Mutating a minibinder against a phage tail assembly chaperone

The target was the phage tail assembly chaperone protein (E, or 41 or 14) from Burkholderiales, possibly a single domain of it.

Target sequence: METKPNSANIVRQQTGEVRAFSLAHPVRLKDGTTLEVLHLRRPTGGEMRNIEVTGRKPYDLTLQIIEATCGLTRAEADSIDGGDVTALMEIVLPFLESGTGAKQ

Starting binder sequence: SEVERRVREILRNPEVVRFLRRFFRVFRVSFRDFGEFIANGLRSPPEGLDEDNLREQYAFFYNFFLRRSGDPEVARALMRALAEEGLAQ

In silico complex, binder last:
């Protein structure tokens, strides 16, 4: 049941920046569950402070974004299949273009 | 040849071209510098560039092309084509 207060028919806030990505190789998490889908979003400014983009290796960068935005531990992110990481880079790279080294 | 045809097909894909342009903008390695690194057998990075970074970029692109082609021979030919394009810059 939606409880948003914005209007009579509550405007549903869609997280349009979130993208579902189905892992070709699911990951077993520490709690015993299996991660099958990542919900990708743009990192916040605070998260970007901990992500070093300039000079960063492609796999390192991709995994750091995933760790920060999907709530994974480093060990869990490091367990993602390399092929899945390659595919994830295609999705997350646009998140960094306007914020990478640019001053507005 | 069939390999050459598949290479041209993949490199003409606008999605592939867009990804390549984004990649080099984000990582600030010029297409020419990357092409030189590949042409030198992954041994002599252009001055001022991190070799481990460039090797990982090579691995990333090889896997990217392998996923799209399904054929290691085509993927290697794509890497050679990428190097040739970079050196033409």
């Amino acid at each position: 049941m939606e409880t948003k207060p914005n209007s009579a028919n509550i405007v549903r806030q869609q997280t349009g920046e979130v993208r579902a990505f189905s892992l070709a190789h699911p990951v077993r998490l520490k709690d015993g569950t299996t991660l099958e889908v990542l919900h990708l979003r743009r990192p916040t400014g605070g998260e970007m402070r901990n992500i070093e983009v300039t000079g960063r290796k492609p796999y390192d960068l991709t995994l750091q974004i995933i760790e920060a935005t999907c709530g994974l531990t480093r060990a869990e992110a490091d367990s993602i299949d390399g092929g899945d990481v390659t595919a994830l880079m295609e999705i997350v790279l646009p998140f960094l273009e306007s914020g990478t080294g640019a001053k507005q | 040849s069939e390999v050459e045809r598949r290479v041209r097909e993949i490199l003409r894909n606008p999605e592939v071209v867009r990804f390549l342009r984004r990649f080099f903008r984000v990582f600030r390695v010029s297409f020419r510098d990357f092409g030189e690194f590949i042409a030198n057998g992954l041994r002599s990075p252009p001055e001022g560039l991190d070799e481990d970074n460039l090797r990982e970029q090579y691995a990333f692109f090889y896997n990217f092309f392998l996923r799209r082609s399904g054929d290691p021979e085509v993927a290697r030919a794509l890497m050679r084509a990428l190097a040739e394009e970079g050196l033409a810059q």

All structures and changes in binding described here came from prediction, with nothing measured in the lab.

The first variant put p.Glu56Lys into the binder's fourth helix, and the modelled interface deteriorated. Glu56 had rested against target Lys57, Pro58 and Tyr59 and hydrogen-bonded to the backbone of Tyr59. With lysine, the binder could not be placed reliably. A long, positive side chain may have been an awkward neighbor for the target's own lysine. The starting design remained the incumbent, the best so far and the base for the next variant.

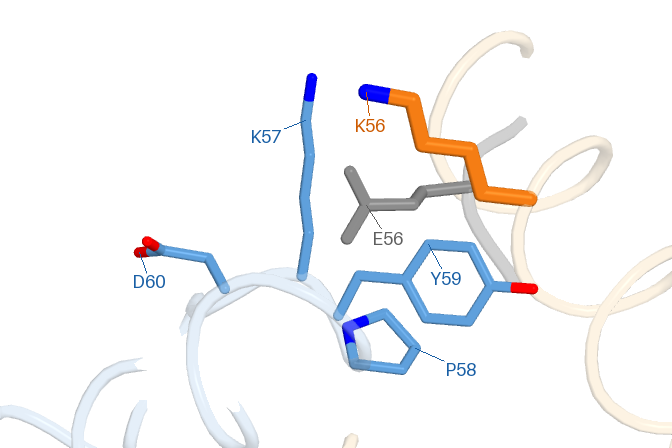
Binder p.Glu56Lys beside target Lys57, Pro58, Tyr59 and Asp60, with the old side chain in gray, the new one in orange and target residues in blue. The close-ups each come from a single predicted structure, whose polar contacts are dashed; only those that persist from model to model count as bonds in the text.

With p.Phe27Leu + p.Glu56Leu, the modelled interface also deteriorated. Phe27, on the binder's second helix, had covered a hydrophobic patch made of target Pro58, Leu61 and Met89. Leucine offers less surface there, and at position 56 it cannot supply glutamate's hydrogen bond. Either loss could have mattered, but the new contacts were too uncertain to read.

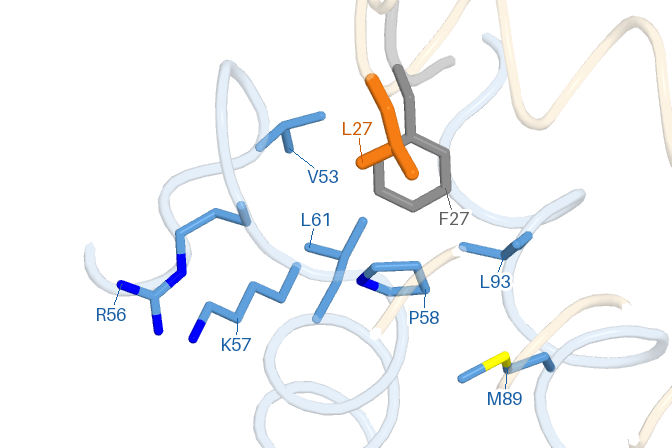
Binder p.Phe27Leu among target residues including Pro58, Leu61, Met89 and Leu93.

The single mutation p.Glu56Ile made the modelled interface deteriorate. No dependable arrangement of the two chains emerged. Isoleucine branches close to the backbone, so it may have crowded the target's Lys57 to Tyr59 stretch while offering no polar group in return.

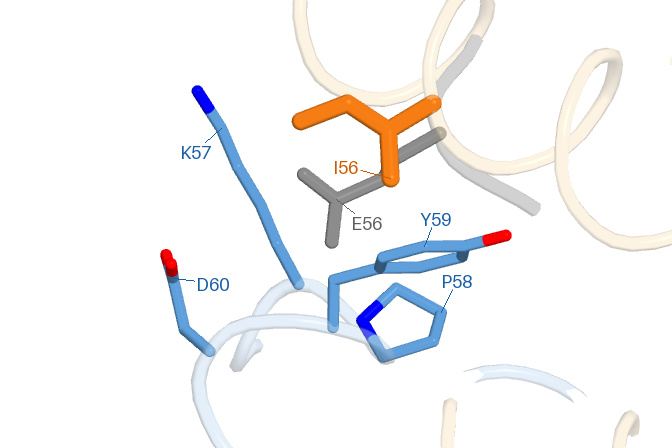
Binder p.Glu56Ile next to target Lys57, Pro58, Tyr59 and Asp60.

One residue along, p.Gln57Arg left the modelled interface essentially unchanged. Glutamine and arginine both leaned on target Pro58, and the added charge found no partner. The mutation was not kept.

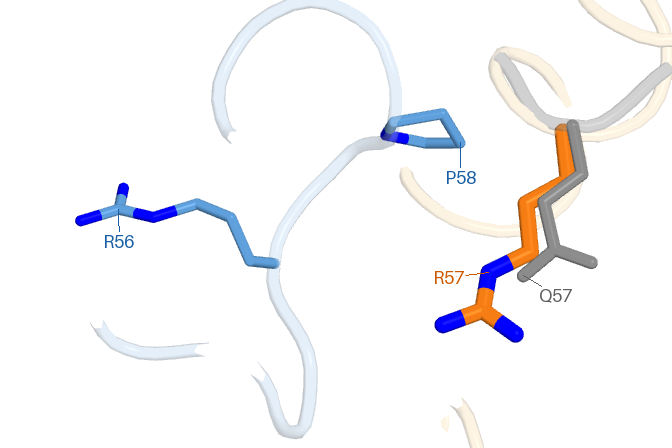
Binder p.Gln57Arg with target Arg56 and Pro58.

In the second helix, p.Phe23Leu caused the modelled interface to deteriorate. The binder's ring had touched target Pro58 and Met89, and both proline and methionine pack well against aromatic faces. The variant's placement was uncertain, but the result suggested that a smaller hydrophobic side chain could not fill this space as well.

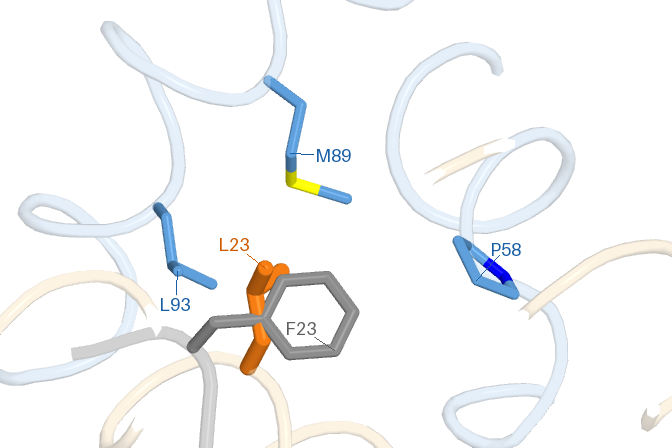
Binder p.Phe23Leu near target Pro58, Met89 and Leu93.

Next came p.Arg22Val + p.Glu56Tyr, and the modelled interface deteriorated. Binder Arg22 had stretched from the second helix across target Leu93 and Pro94 to form a salt bridge with Glu97. Valine has neither that reach nor that charge, while tyrosine added bulk at position 56. No trustworthy complex resulted, and the two effects could not be separated.

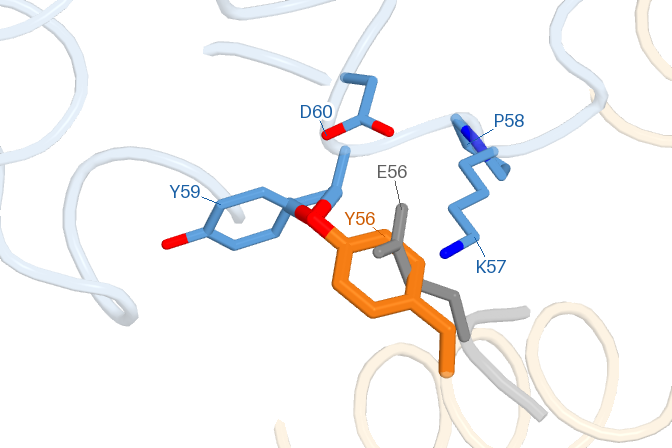
Binder p.Glu56Tyr alongside target Lys57, Pro58, Tyr59 and Asp60.

When p.Arg22His was tried alone, the modelled interface deteriorated too. Histidine is shorter than arginine and mostly uncharged at neutral pH, making it a poor substitute in the salt bridge to target Glu97. That explanation remained an inference, since the binder settled into no clear position.

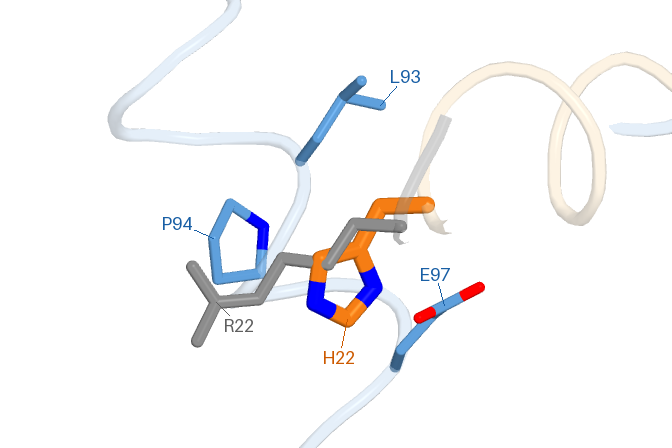
Binder p.Arg22His with target Leu93, Pro94 and Glu97.

With p.Asn53Arg in the fourth helix, the modelled interface held about steady. Asn53 had hydrogen-bonded to the backbone of Gly55 and Arg56 in a target loop and touched the adjacent Lys57. Arginine merely lay against Gly55, while binder Phe23 picked up a contact with target Leu93. Loss and gain may have cancelled, and the incumbent stayed.

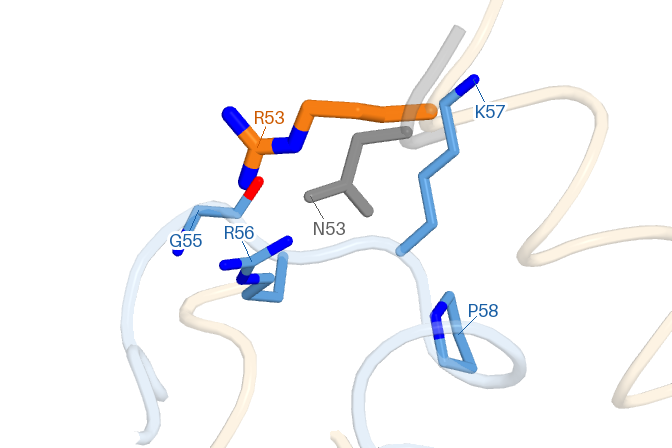
Binder p.Asn53Arg by target Gly55, Arg56, Lys57 and Pro58.

The next variant carried p.Glu56Ser, and the modelled interface improved. Serine touched only target Lys57, giving up glutamate's contacts with Pro58 and Tyr59, including the backbone hydrogen bond. The contacts alone therefore did not explain the gain. Size offered a plausible reading, since every other residue tried here was larger, and a small one may have let the helix sit more comfortably. Ser56 became part of the incumbent.

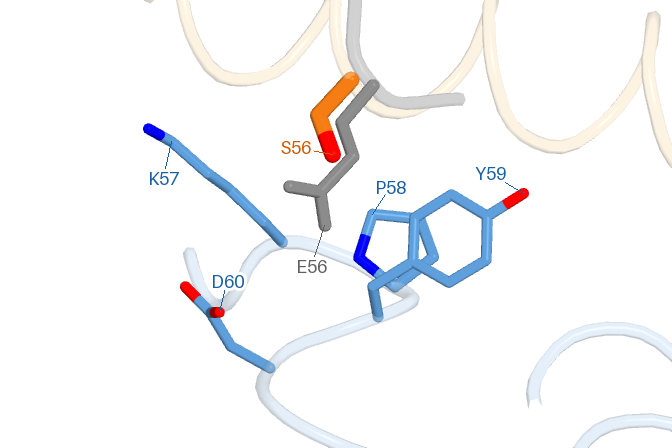
Binder p.Glu56Ser beside target Lys57, Pro58, Tyr59 and Asp60.

On that background, p.Gln57Leu + p.Phe60Leu made the modelled interface deteriorate sharply. Binder Gln57 had met only target Pro58, whereas Phe60, a turn further along the fourth helix, had nestled among Pro58, Tyr59, Thr86 and Met89. Losing so central a ring was a likely contributor, although both mutations came together and the variant could not be positioned with any certainty.

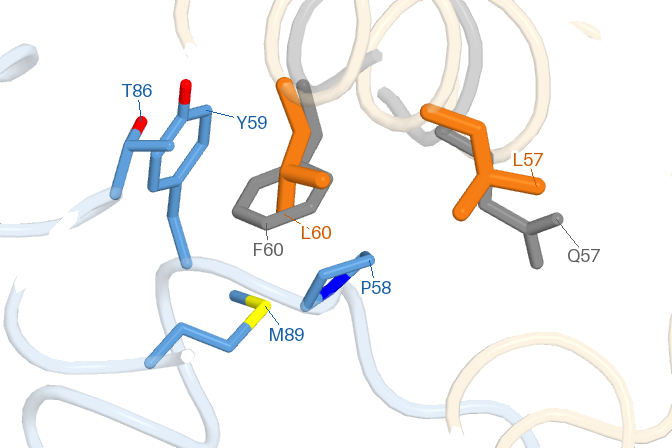
Binder p.Gln57Leu + p.Phe60Leu with target Pro58, Tyr59, Thr86 and Met89.

Two second-helix mutations, p.Phe19Asp + p.Arg25Phe, also brought a large deterioration in the modelled interface. Phe19 had lain over target Met89, Glu90 and Leu93, and Arg25 had formed a salt bridge with target Glu97. The new geometry was unresolved, but both changes looked chemically costly. Aspartate would put a negative charge against hydrophobic side chains and near Glu90, and phenylalanine could not keep the salt bridge.

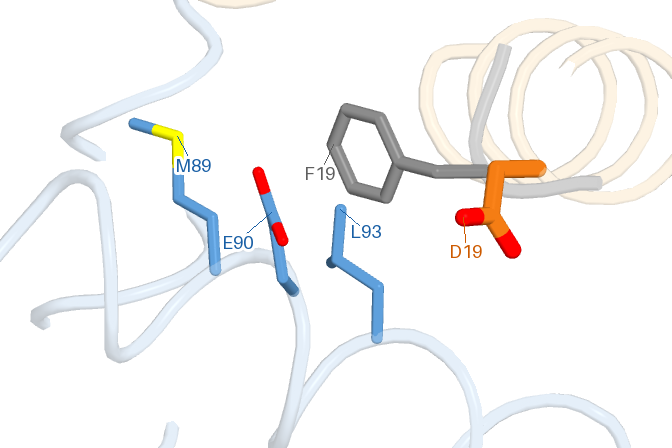
Binder p.Phe19Asp near target Met89, Glu90 and Leu93.

With p.Ser1Asp + p.Phe60Leu, the modelled interface deteriorated. The binder's first residue made no lasting contact with the target in either form. Leu60 still reached target Tyr59 and Met89 but lost Pro58 and Thr86. This pointed to an underfilled site at position 60, though an effect of Asp1 could not be excluded.

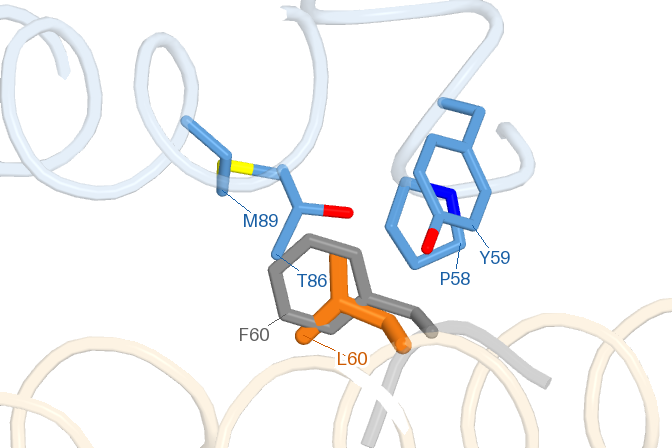
Binder p.Phe60Leu among target Pro58, Tyr59, Thr86 and Met89.

Enlarging the same residue through p.Phe60Trp made the modelled interface deteriorate as well. The variant found no convincing seat on the target. Tryptophan's fused rings may have been too broad for the space that phenylalanine had occupied between target Pro58, Tyr59, Thr86 and Met89.

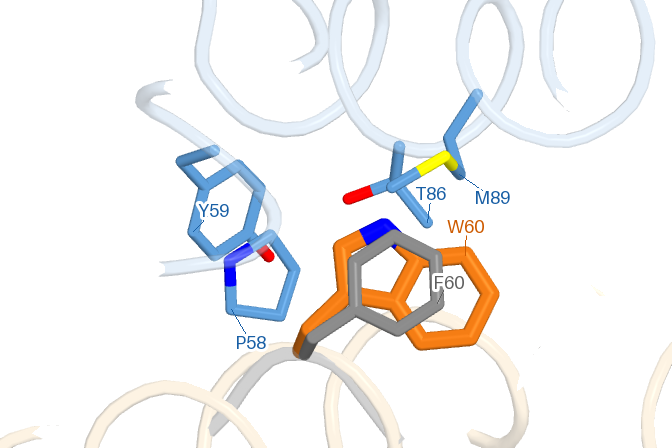
Binder p.Phe60Trp, laid onto the earlier design's pose, with target Pro58, Tyr59, Thr86 and Met89.

The pair p.Gln57Met + p.Arg67Leu improved the modelled interface. Methionine kept glutamine's contact with target Pro58. Further along the fourth helix, Arg67 had touched target Thr86 and Ala87 and, in the incumbent, formed a salt bridge with Glu90. Leucine touched just Thr86. Nonpolar side chains may have suited the proline ring and the threonine methyl group, but the contacts showed no obvious gain, and neither mutation could be credited alone. Both were carried forward.

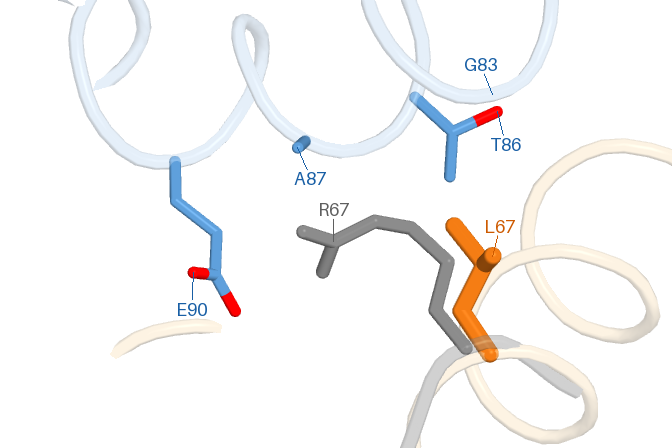
Binder p.Arg67Leu near target Gly83, Thr86, Ala87 and Glu90.

After p.Val17Arg, the modelled interface was much the same. This position lay on the binder's second helix, yet neither valine nor arginine engaged the target consistently, which fitted the neutral result. The incumbent kept its valine.

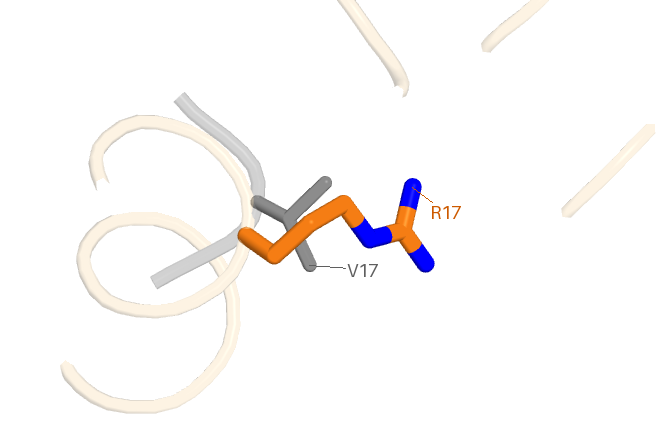
Binder p.Val17Arg, with no target residue close enough to be drawn.

Under p.Leu67Val, the modelled interface deteriorated. Leucine had rested on target Thr86, whereas valine only grazed Gly83. Valine is hydrophobic too, but it is shorter and less at home in a helix, and it probably lacked the reach this position needed.

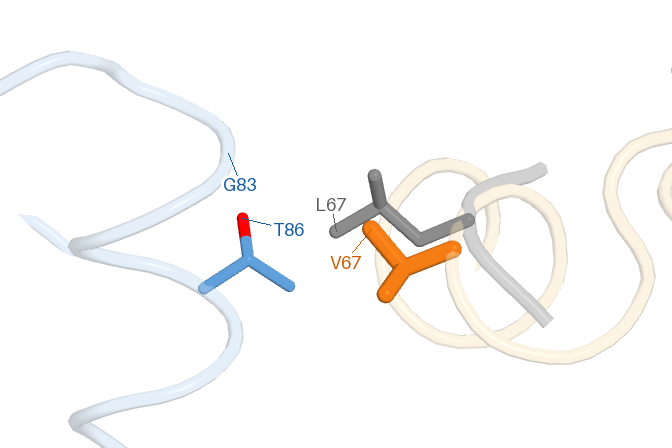
Binder p.Leu67Val with target Gly83 and Thr86.

Combining p.Val26Arg + p.Asp52Glu made the modelled interface deteriorate greatly. On the second helix, Arg26 kept valine's contacts with target Leu93 and Leu96 and added a hydrogen bond to the Leu96 backbone. On the fourth, Glu52 formed a salt bridge with target Lys57, which aspartate had only brushed. These apparent gains did not account for the outcome. One possibility was that pulling a charged arginine out of water and against leucines cost more than the new bonds returned.

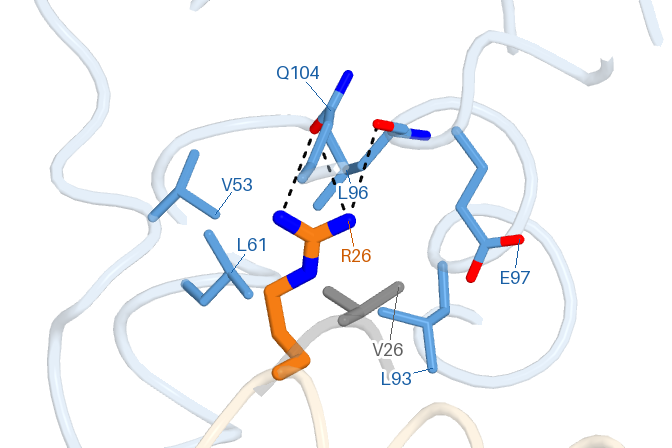
Binder p.Val26Arg among target residues including Leu61, Leu93, Leu96 and Glu97.

With p.Asn53Tyr + p.Phe60Tyr, the modelled interface improved. In the incumbent, Asn53 had only skimmed target Arg56 and Lys57, whereas tyrosine lay along Gly55, Arg56 and Lys57. Tyr60 preserved the ring's contacts with target Pro58, Tyr59, Thr86 and Met89 and added a hydrogen bond to the Thr86 backbone. Elsewhere, binder Asp52 gained a salt bridge with target Lys57, and binder Met57 lost touch with Pro58. Better coverage of the loop and the new hydrogen bond could each have helped, and both tyrosines were kept.

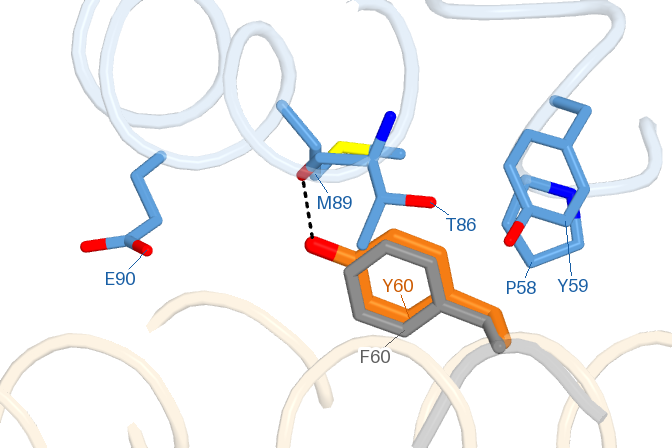
Binder p.Phe60Tyr with target Pro58, Tyr59, Thr86, Met89 and Glu90.

That variant was the best overall, carrying p.Asn53Tyr + p.Glu56Ser + p.Gln57Met + p.Phe60Tyr + p.Arg67Leu. Its modelled interface had improved greatly over the start and was predicted with confidence.

Final binder sequence: SEVERRVREILRNPEVVRFLRRFFRVFRVSFRDFGEFIANGLRSPPEGLDEDYLRSMYAYFYNFFLLRSGDPEVARALMRALAEEGLAQ

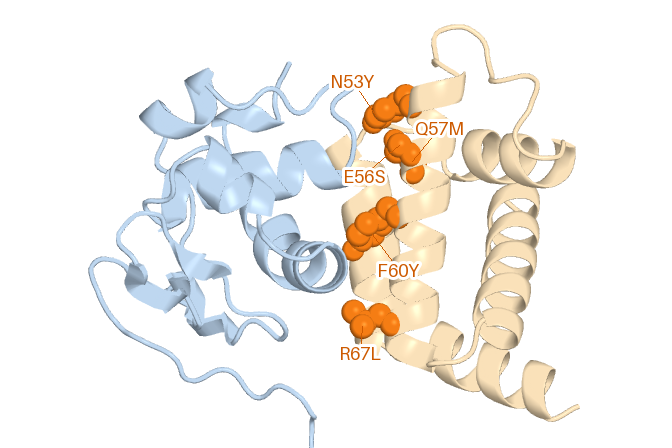
The whole final complex, with the target in pale blue, the binder in pale orange and side chains that differ from the start as orange spheres.

Against this target, the predictions favored two helices covering the hydrophobic surface around target Pro58, Met89 and Leu93, with charged partners for the residues bordering it. On the binder's second helix, that meant phenylalanines at 19, 23 and 27, a small hydrophobic residue at 26, and arginines at 22 and 25 to meet target Glu97. Single mutations supported Arg22 and Phe23, while the case for the others rested on contacts and paired mutations.

On the fourth helix, the predictions favored a small serine at 56, a single aromatic ring at 60 and leucine over valine at 67. Tyrosines at 53 and 60 were favored as a pair, as were Met57 and Leu67. The final model also matched binder Asp52 with target Lys57, binder Asn63 with target Tyr59, and binder Phe64 and Arg68 with target Glu90, though positions 63, 64 and 68 were never varied.

The changes to avoid, as predicted, were bulk at binder position 56, leucine in place of the interface phenylalanines, tryptophan at 60, and loss of the arginines facing target Glu97. Charged side chains at 19 or 26 were probably unwelcome too, since both positions faced the target's hydrophobic surface.